User: My starting design is a nanobody against an HTH arsR-type domain-containing protein from Actinomycetota.

Target: MSIKPVVTQNTTAMTPGSDEGTFPTGPVAGVQQLLVALADPVRLEMVRRLRNTGVPMACAQLYDGINKSTATHHFKTLREAGITERLVIDGQTHQRLRADEVDAAVPGLLDSIVDSANREATARVGS

Nanobody: EVQLVESGGGLVQAGGSLRLFCAASGFTFSDFSTAWLRQAPGKRREWVALILPSGGTLYADSVKDRFTISRDNAKNTVSLQMNSLKPEDTAIYFCARIDEHPDMLWGQGTQVTVSS

A model of the two together, with the target as the first chain:
């Protein structure tokens, strides 16, 4: 069963005065913009972690060795491509991979890219 | 040894309720995010509910207002209360701990079958 929202309209009712909730992302971009968004090693790693876990993740769980403002730029690039959407839980920003939407737009892309990225990550640890 | 064990699955009529439990050994749930995920036959595994170390929760749209994730710190368990069950909720339900890198620690899964 997919986790796609039915039409979304009763899903984001949050506590008044809070910035909690789901922040909708536009449609998945065309293939060129998707490839550009995924061509960066930081953004590829972010997507790899999101695909491997299959759950929304706190932003800090998606990068290492860069500062927060750099990471924020990368998250924005992924969101503008329609690859991820932003969520806020207890004032903490999370990202969710829009896996079903990307798979519908470009079948096989995420699996091919992530499988390759996983093999590269395993080779670096094993050596 | 670090492990998770799910329990509470079973057969239930549509409209019924079940409560699933996840027990941890070797770590403290309140230190990690914990998720429930499910996988129906022939389908991709999907996230159902998430609870943060802070206690904040998030649900997939398909289960919102029907399912409740909670954590009992004294018993070191996480649970999923499932109400108003539908046949499309039929799946193997997995508990998972999420760490910083992130690695997932999975349980064995517990079957939930909702008959019409």
């Amino acid at each position: 069963m997919s986790i796609k929202p039915v039409v979304t309209q009763n899903t984001t009712a949050m506590t008044p005065g809070s910035d909690e909730g789901t922040f909708p992302t536009g449609p998945v971009a065309g293939v060129q913009q998707l490839l550009v968004a995924l061509a960066d090693p930081v953004r590829l790693e972010m997507v790899r972690r999101l695909r491997n876990t299959g759950v929304p993740m706190a932003c800090a769980q998606l990068y290492d060795g860069i500062n927060k403002s750099t990471a924020t730029h990368h998250f924005k690039t992924l969101r503008e491509a329609g690859i991820t959407e932003r969520l806020v839980i207890d004032g903490q920003t999370h990202q969710r991979l829009r896996a079903d939407e990307v798979d519908a737009a470009v079948p096989g892309l995420l699996d091919s890219i992530v499988d390759s990225a996983n093999r590269e990550a395993t080779a670096r640890v094993g050596s | 040894e670090v492990q998770l064990v799910e329990s509470g699955g079973g057969l239930v009529q549509a409209g019924g309720s079940l409560r699933l439990f996840c027990a941890a050994s070797g770590f403290t749930f309140s230190d990690f995010s914990t998720a429930w995920l499910r996988q129906a036959p022939g389908k991709r595994r999907e996230w159902v509910a998430l609870i943060l170390p802070s206690g904040g929760t998030l649900y997939a749209d398909s289960v919102k207002d029907r399912f409740t994730i909670s954590r009992d710190n004294a018993k070191n368990t996480v649970s999923l209360q499932m109400n108003s069950l539908k046949p499309e909720d039929t799946a193997i339900y997995f508990c998972a701990r999420i760490d910083e890198h992130p690695d997932m620690l999975w349980g064995q899964g517990t079957q939930v079958t909702v008959s019409s």

How does it sit?

Model: In the binder's CDR2, L52 rests against target I89 and H94, L58 meets target P56 and I89, and S54 and the G56 backbone hydrogen-bond to target D90. Framework L37 and W47 and CDR3 I98 gather around V55 in a target loop, while CDR3 P102 and M104 cover target T53. Framework R44 forms salt bridges with target D103 and D111, but lies near the like-charged target R51.

Numbering is sequential along each chain. All structures and outcomes here come from comparing computed models, not from measurements.

User: Binder G56 bonds to target D90 through its backbone. Does G56L leave binding increased, decreased or unchanged?

Model: Sharply decreased, in the prediction. The mutant has no reliable placement on the target. Glycine probably permits a loop shape or close approach that leucine cannot match.

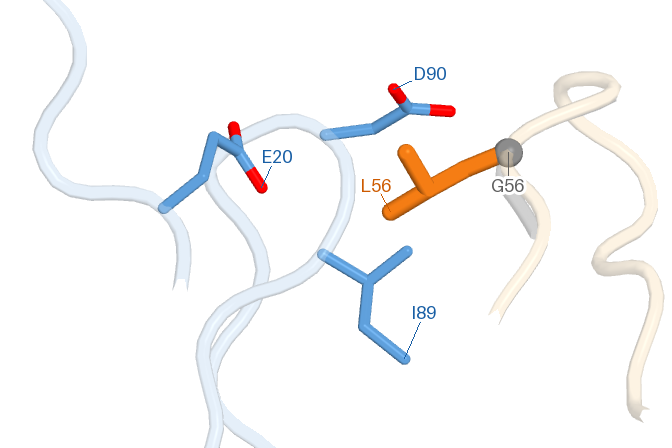
G56L overlaid on the lead's pose near target E20, I89 and D90, with the old side chain gray, the new one orange and target residues blue. Dashes in these pictures mark polar contacts in a single prediction; some don't hold up in repeat predictions, and the text doesn't count them.

User: Binder L52 touches target I89 and H94, and binder I98 touches target V55. Does L52V/I98N attach better?

Model: No, it is predicted to attach far less well, and its position is uncertain. Shortening one hydrophobic side chain and making another polar could weaken both patches, but their effects cannot be separated.

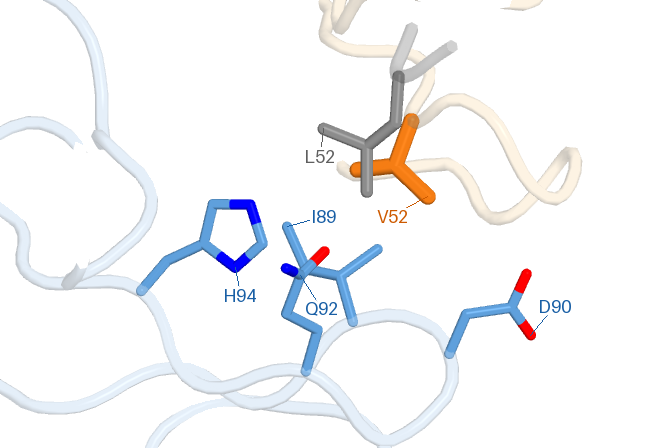
L52V with target I89, D90, Q92 and H94.

User: Binder S54 hydrogen-bonds to target D90. Give me a call on S54I: keep, cut or indifferent?

Model: Cut; predicted binding worsens greatly, and no convincing complex emerges. Isoleucine lacks serine's hydroxyl, so it probably leaves the target's carboxylate facing a greasy group.

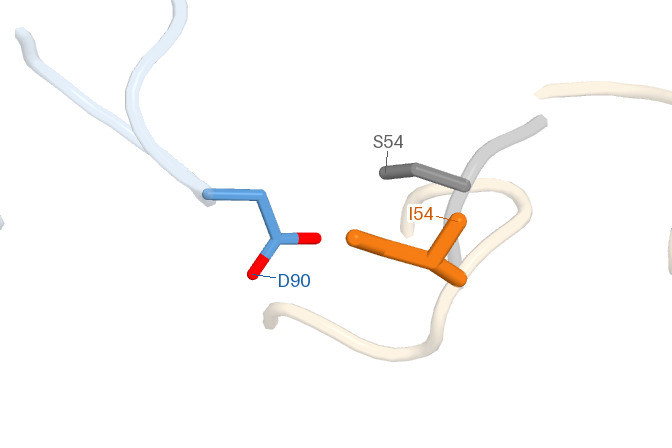
S54I with target D90.

User: Binder G55 only grazes target D90. How does G55E rank against the current lead?

Model: Below it in predicted binding. The glutamate finds no lasting partner. Repulsion from target D90 or lost loop flexibility might contribute, though the contacts don't settle it.

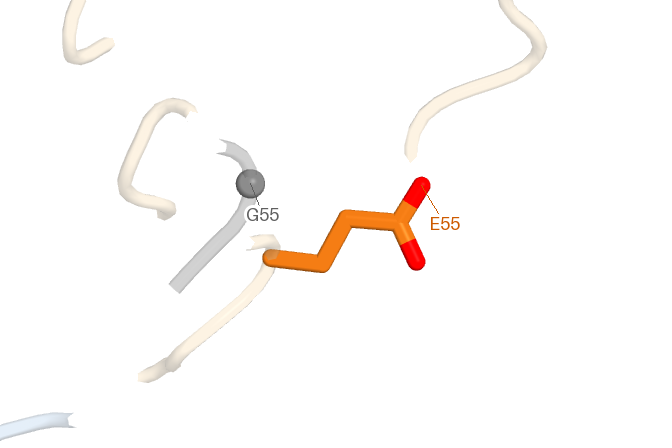
G55E, with no target residue close enough to draw.

User: G56L/I98N changes the binder residues that meet target D90 and V55, respectively. Is it worth synthesizing for tighter binding?

Model: No, it is expected to bind far worse, with no dependable pose. G56L is already very damaging alone, so this says little about I98N.

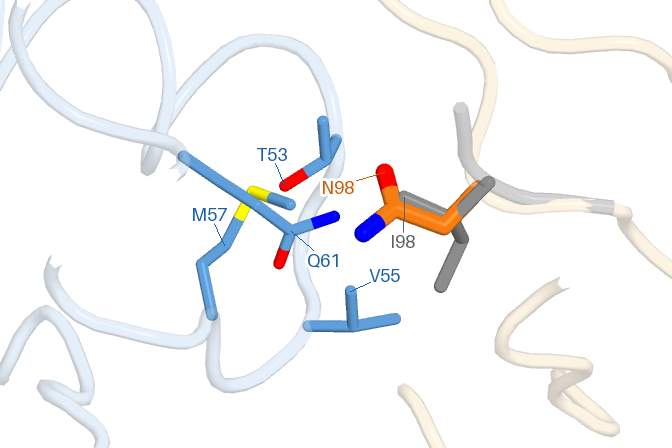
I98N overlaid on the lead's pose near target T53, V55, M57 and Q61.

User: Binder T57 just brushes target I89. How would you classify T57L's effect on binding?

Model: Predicted binding decreases. Leucine makes the same marginal contact, so the interface offers no clear explanation. Threonine may help support the shape of CDR2.

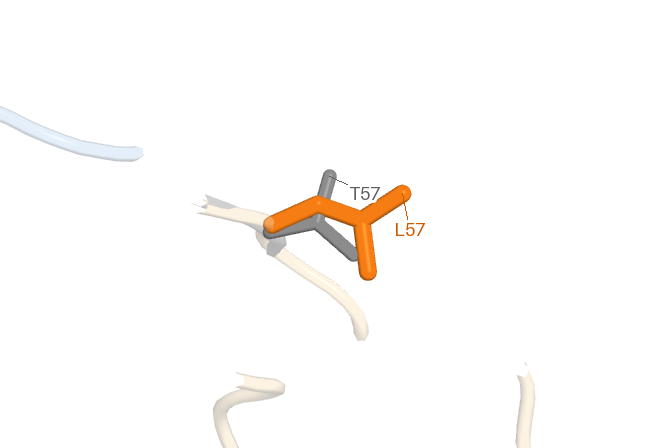
T57L, with no target residue near enough to show.

User: Binder L50 lightly touches target P56 and I89. Does the nanobody hold on better after L50F?

Model: No, modelled binding is much weaker, and the mutant cannot be placed with confidence. Light contact need not mean spare room: a rigid ring may crowd this spot. The starting design remains the current lead.

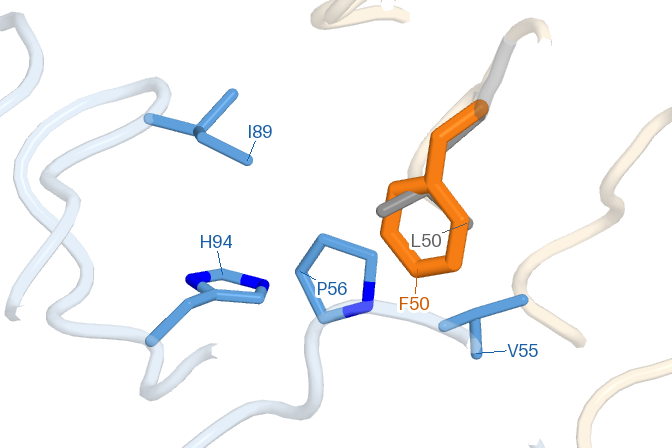
L50F overlaid on the lead's pose near target V55, P56, I89 and H94.

User: Binder P102 lies against target R49, T53 and M57, while binder D103 has no stable contact. Keep, cut or indifferent on P102F/D103Y?

Model: Keep; predicted binding improves, making this the current lead. Binder F102 rests on target R49, and binder Y103 meets target N52 and N118, hydrogen-bonding to the latter. Binder I98 moves from target V55 to T53 and M57, while binder M104 picks up V55. Aromatic rings suit the flat ends of arginine and asparagine side chains, which may explain the pair's gain.

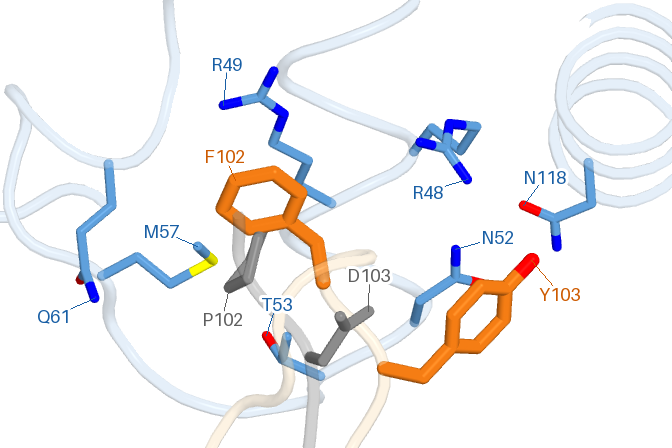
P102F/D103Y with target R48, R49, N52, T53, M57, Q61 and N118.

User: Binder Y103 now engages target N52 and N118. Where does Y103T rank?

Model: Below the current lead in computed binding. Threonine holds no steady contact and the pose shifts. Binder I98 and M104 lose their recent gains, with I98 returning to target V55, and binder W47 reaches target R96. This suggests that tyrosine's reach matters in its own right, since threonine also has a hydroxyl but is much shorter.

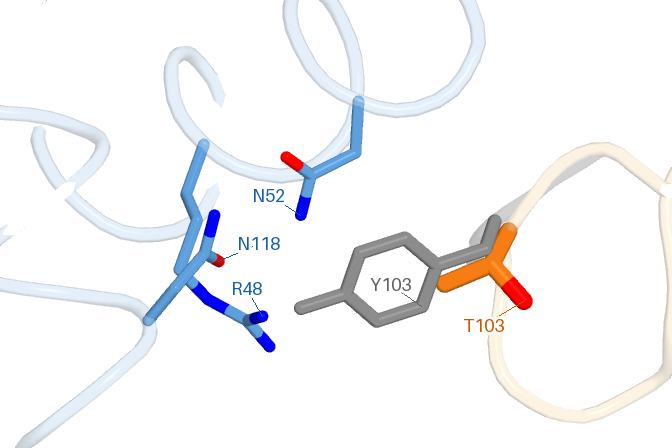
Y103T with target R48, N52 and N118.

User: Binder L58 sits against target P56 and I89. Is L58A worth making for tighter binding?

Model: Yes, likely: predicted binding improves, and it becomes the current lead. Alanine keeps target I89 and gives up P56. Losing a contact does not itself explain a gain, but a smaller side chain may let the surfaces settle together more easily.

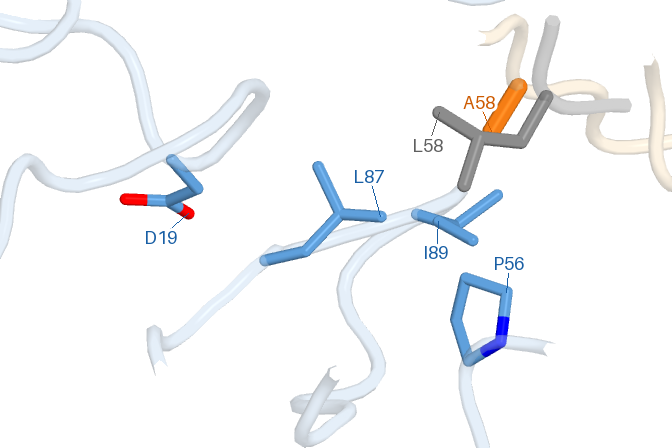
L58A with target D19, P56, L87 and I89.

User: Binder M104 touches target T53 and V55. Does M104L increase binding, decrease it or leave it unchanged?

Model: It increases predicted binding and joins the current lead. Leucine retains only target T53, but the pose shifts and binder R45 gains a hydrogen bond to the backbone of target N52. The shorter, branched side chain may allow a better overall seating.

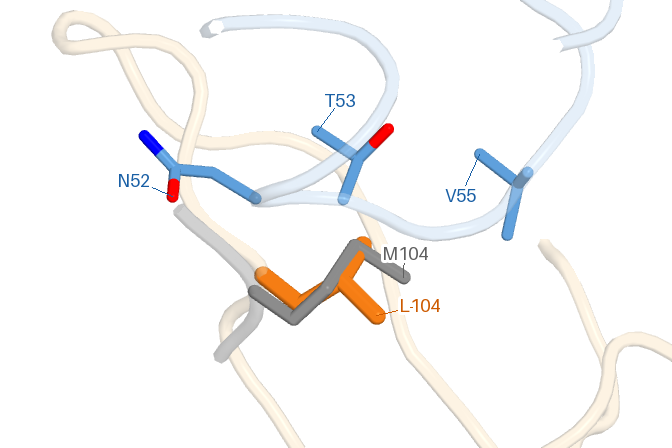
M104L with target N52, T53 and V55.

User: In this lead, binder G56 only skims target I89 and D90, and binder F102 meets target R49 and Q61. Does G56N/F102W attach better?

Model: No, it is predicted to attach less well. The asparagine presses against target D90 and the tryptophan adds target M57. However, the binder shifts, its L52 leaves target H94, and its Y103 loses a hydrogen bond that the lead makes to target R48. Extra bulk at either site may disturb contacts elsewhere.

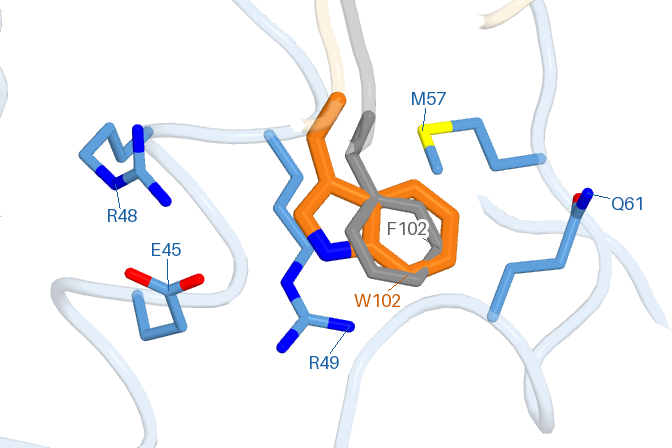
F102W with target E45, R48, R49, M57 and Q61.

User: What is your call on F102Y alone, at that same contact with target R49 and Q61?

Model: Indifferent; predicted binding is about flat, so the current lead keeps F102. Tyrosine preserves both contacts and adds target M57, while binder R45 loses its bond to target N52. The changes may offset each other, or both may be minor.

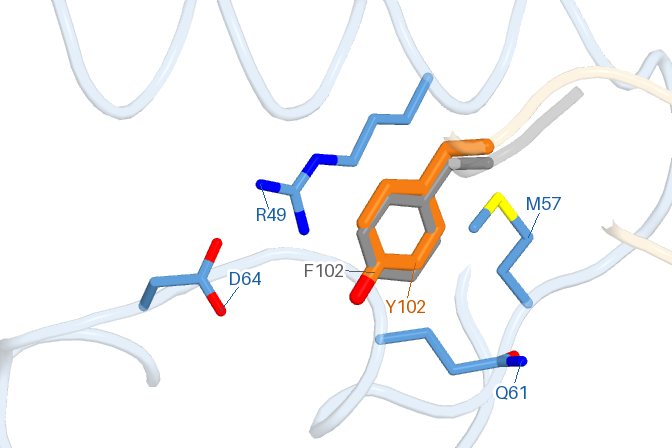
F102Y with target R49, M57, Q61 and D64.

User: Binder A58 touches target I89, and binder I98 now spans target T53, V55 and M57. How does A58E/I98Y rank?

Model: Below the current lead, by prediction. Both positions keep their partners, but the pose moves. Binder L50 gains target P56 and binder Y103 settles against target N118, while binder L37, R45 and F102 lose their links to target V55, N52 and Q61, respectively. Either a charge beside hydrophobic I89 or a large ring against the target loop could be responsible.

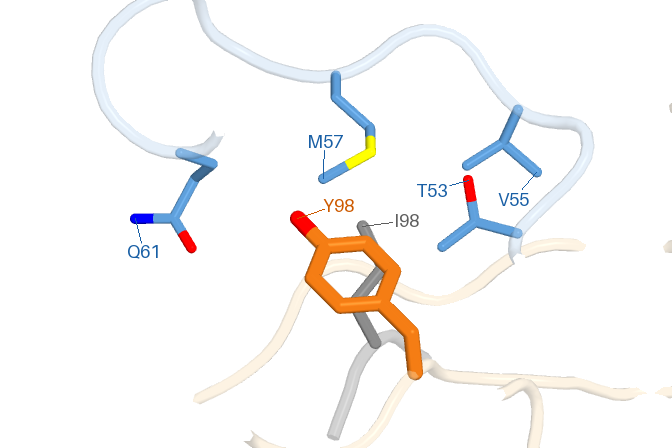
I98Y with target T53, V55, M57 and Q61.

User: G56N/F102L replaces the glycine skimming target I89 and D90 and the ring on target R49 and Q61. Is it worth synthesizing?

Model: No, it is predicted to bind far worse. The asparagine hydrogen-bonds to target D90 and the leucine adds target M57, yet the pose shifts. Binder I98 loses target T53 and M57, and binder R45 loses its bond to target N52. Every mutant replacing binder G56 fares worse, which casts suspicion on G56N, though removing the aromatic ring may add to the cost.

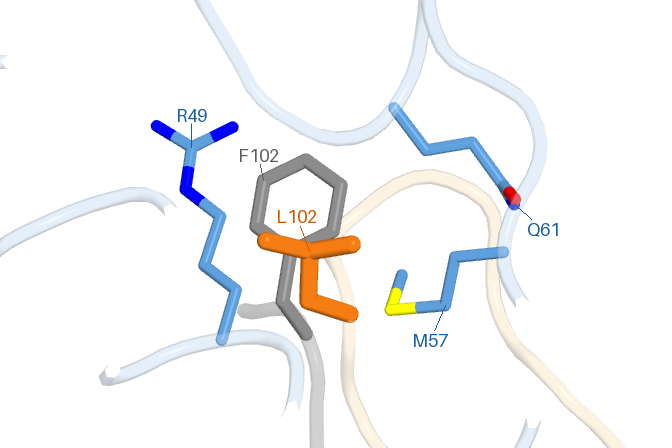
F102L with target R49, M57 and Q61.

User: Binder A58 rests on target I89, while binder Y59 has no consistent partner. How do you classify A58L/Y59W?

Model: Computed binding decreases. Leucine regains target P56, and tryptophan only grazes target Q9 and G17. In the shifted pose, the binder's G56 backbone bonds to target D90, but its W47 leaves target R96. This fits the earlier preference for alanine at binder position 58, although Y59W may contribute.

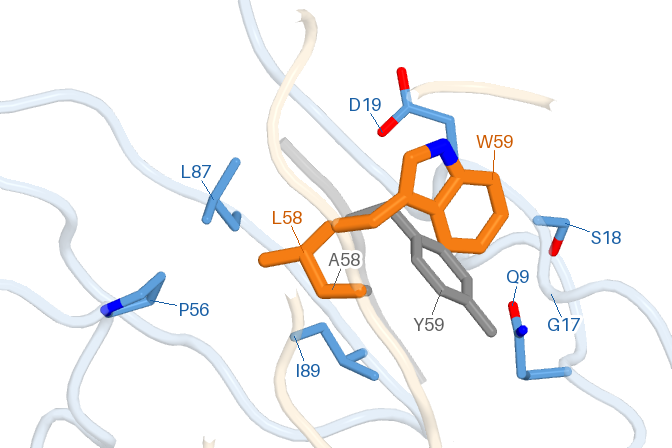
A58L/Y59W with target Q9, G17, S18, D19, P56, L87 and I89.

User: Binder L104 lies against target T53. Does L104N attach better?

Model: No, it is expected to attach less well. Asparagine keeps that contact and hydrogen-bonds to the T53 backbone, but the binder shifts, and its R45, L52 and I98 lose their links to target N52, H94 and T53, respectively. The new bond apparently cannot repay the altered fit and the cost of taking an amide out of water.

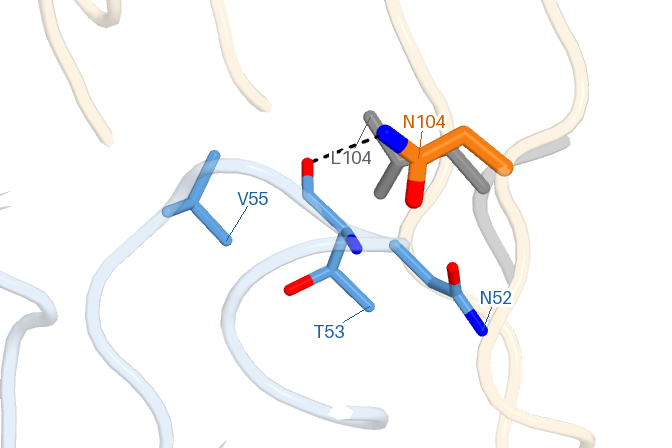
L104N with target N52, T53 and V55.

User: Which design is best overall?

Model: The one carrying L58A/P102F/D103Y/M104L. Its predicted binding is far better than the starting design's, and its interface is modelled with confidence.

Sequence: EVQLVESGGGLVQAGGSLRLFCAASGFTFSDFSTAWLRQAPGKRREWVALILPSGGTAYADSVKDRFTISRDNAKNTVSLQMNSLKPEDTAIYFCARIDEHFYLLWGQGTQVTVSS

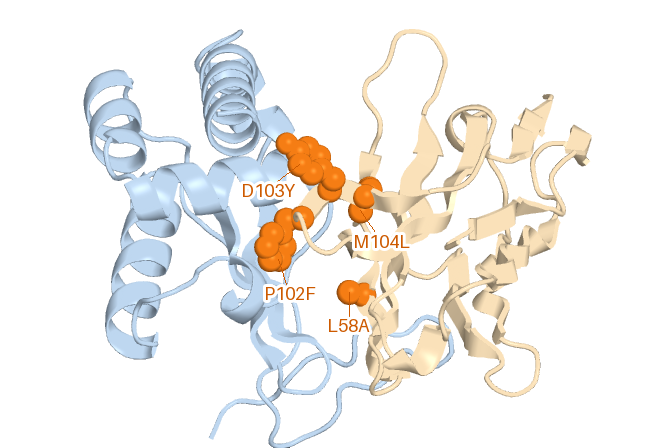
The final complex, with the target pale blue, the binder pale orange and side chains that differ from the start as orange spheres.

User: What does this target want from a binder?

Model: In CDR3, the predictions favor aromatic rings facing the target's helices: phenylalanine or tyrosine at 102 against target R49 and Q61, and tyrosine at 103, resting on target N52 and hydrogen-bonding to R48 and N118. Leucine is preferred at binder 104, beside target T53. Binder L37, W47 and I98 give target V55 a hydrophobic cover. Binder R44 pairs with target D111 and binder R45 bonds to the target's N52 and T53 backbone, though no mutant tests the framework positions.

In CDR2, they favor a compact surface: serine at 54 for target D90, glycines at 55 and 56, threonine at 57, and alanine at 58 against target I89, with binder L52 retained on target I89 and H94.

They argue against enlarging binder positions 50 and 54 through 58, shortening 103, or putting asparagine at 104. Extra contacts or hydrogen bonds at one site often come with worse predicted binding when the rest of the interface shifts.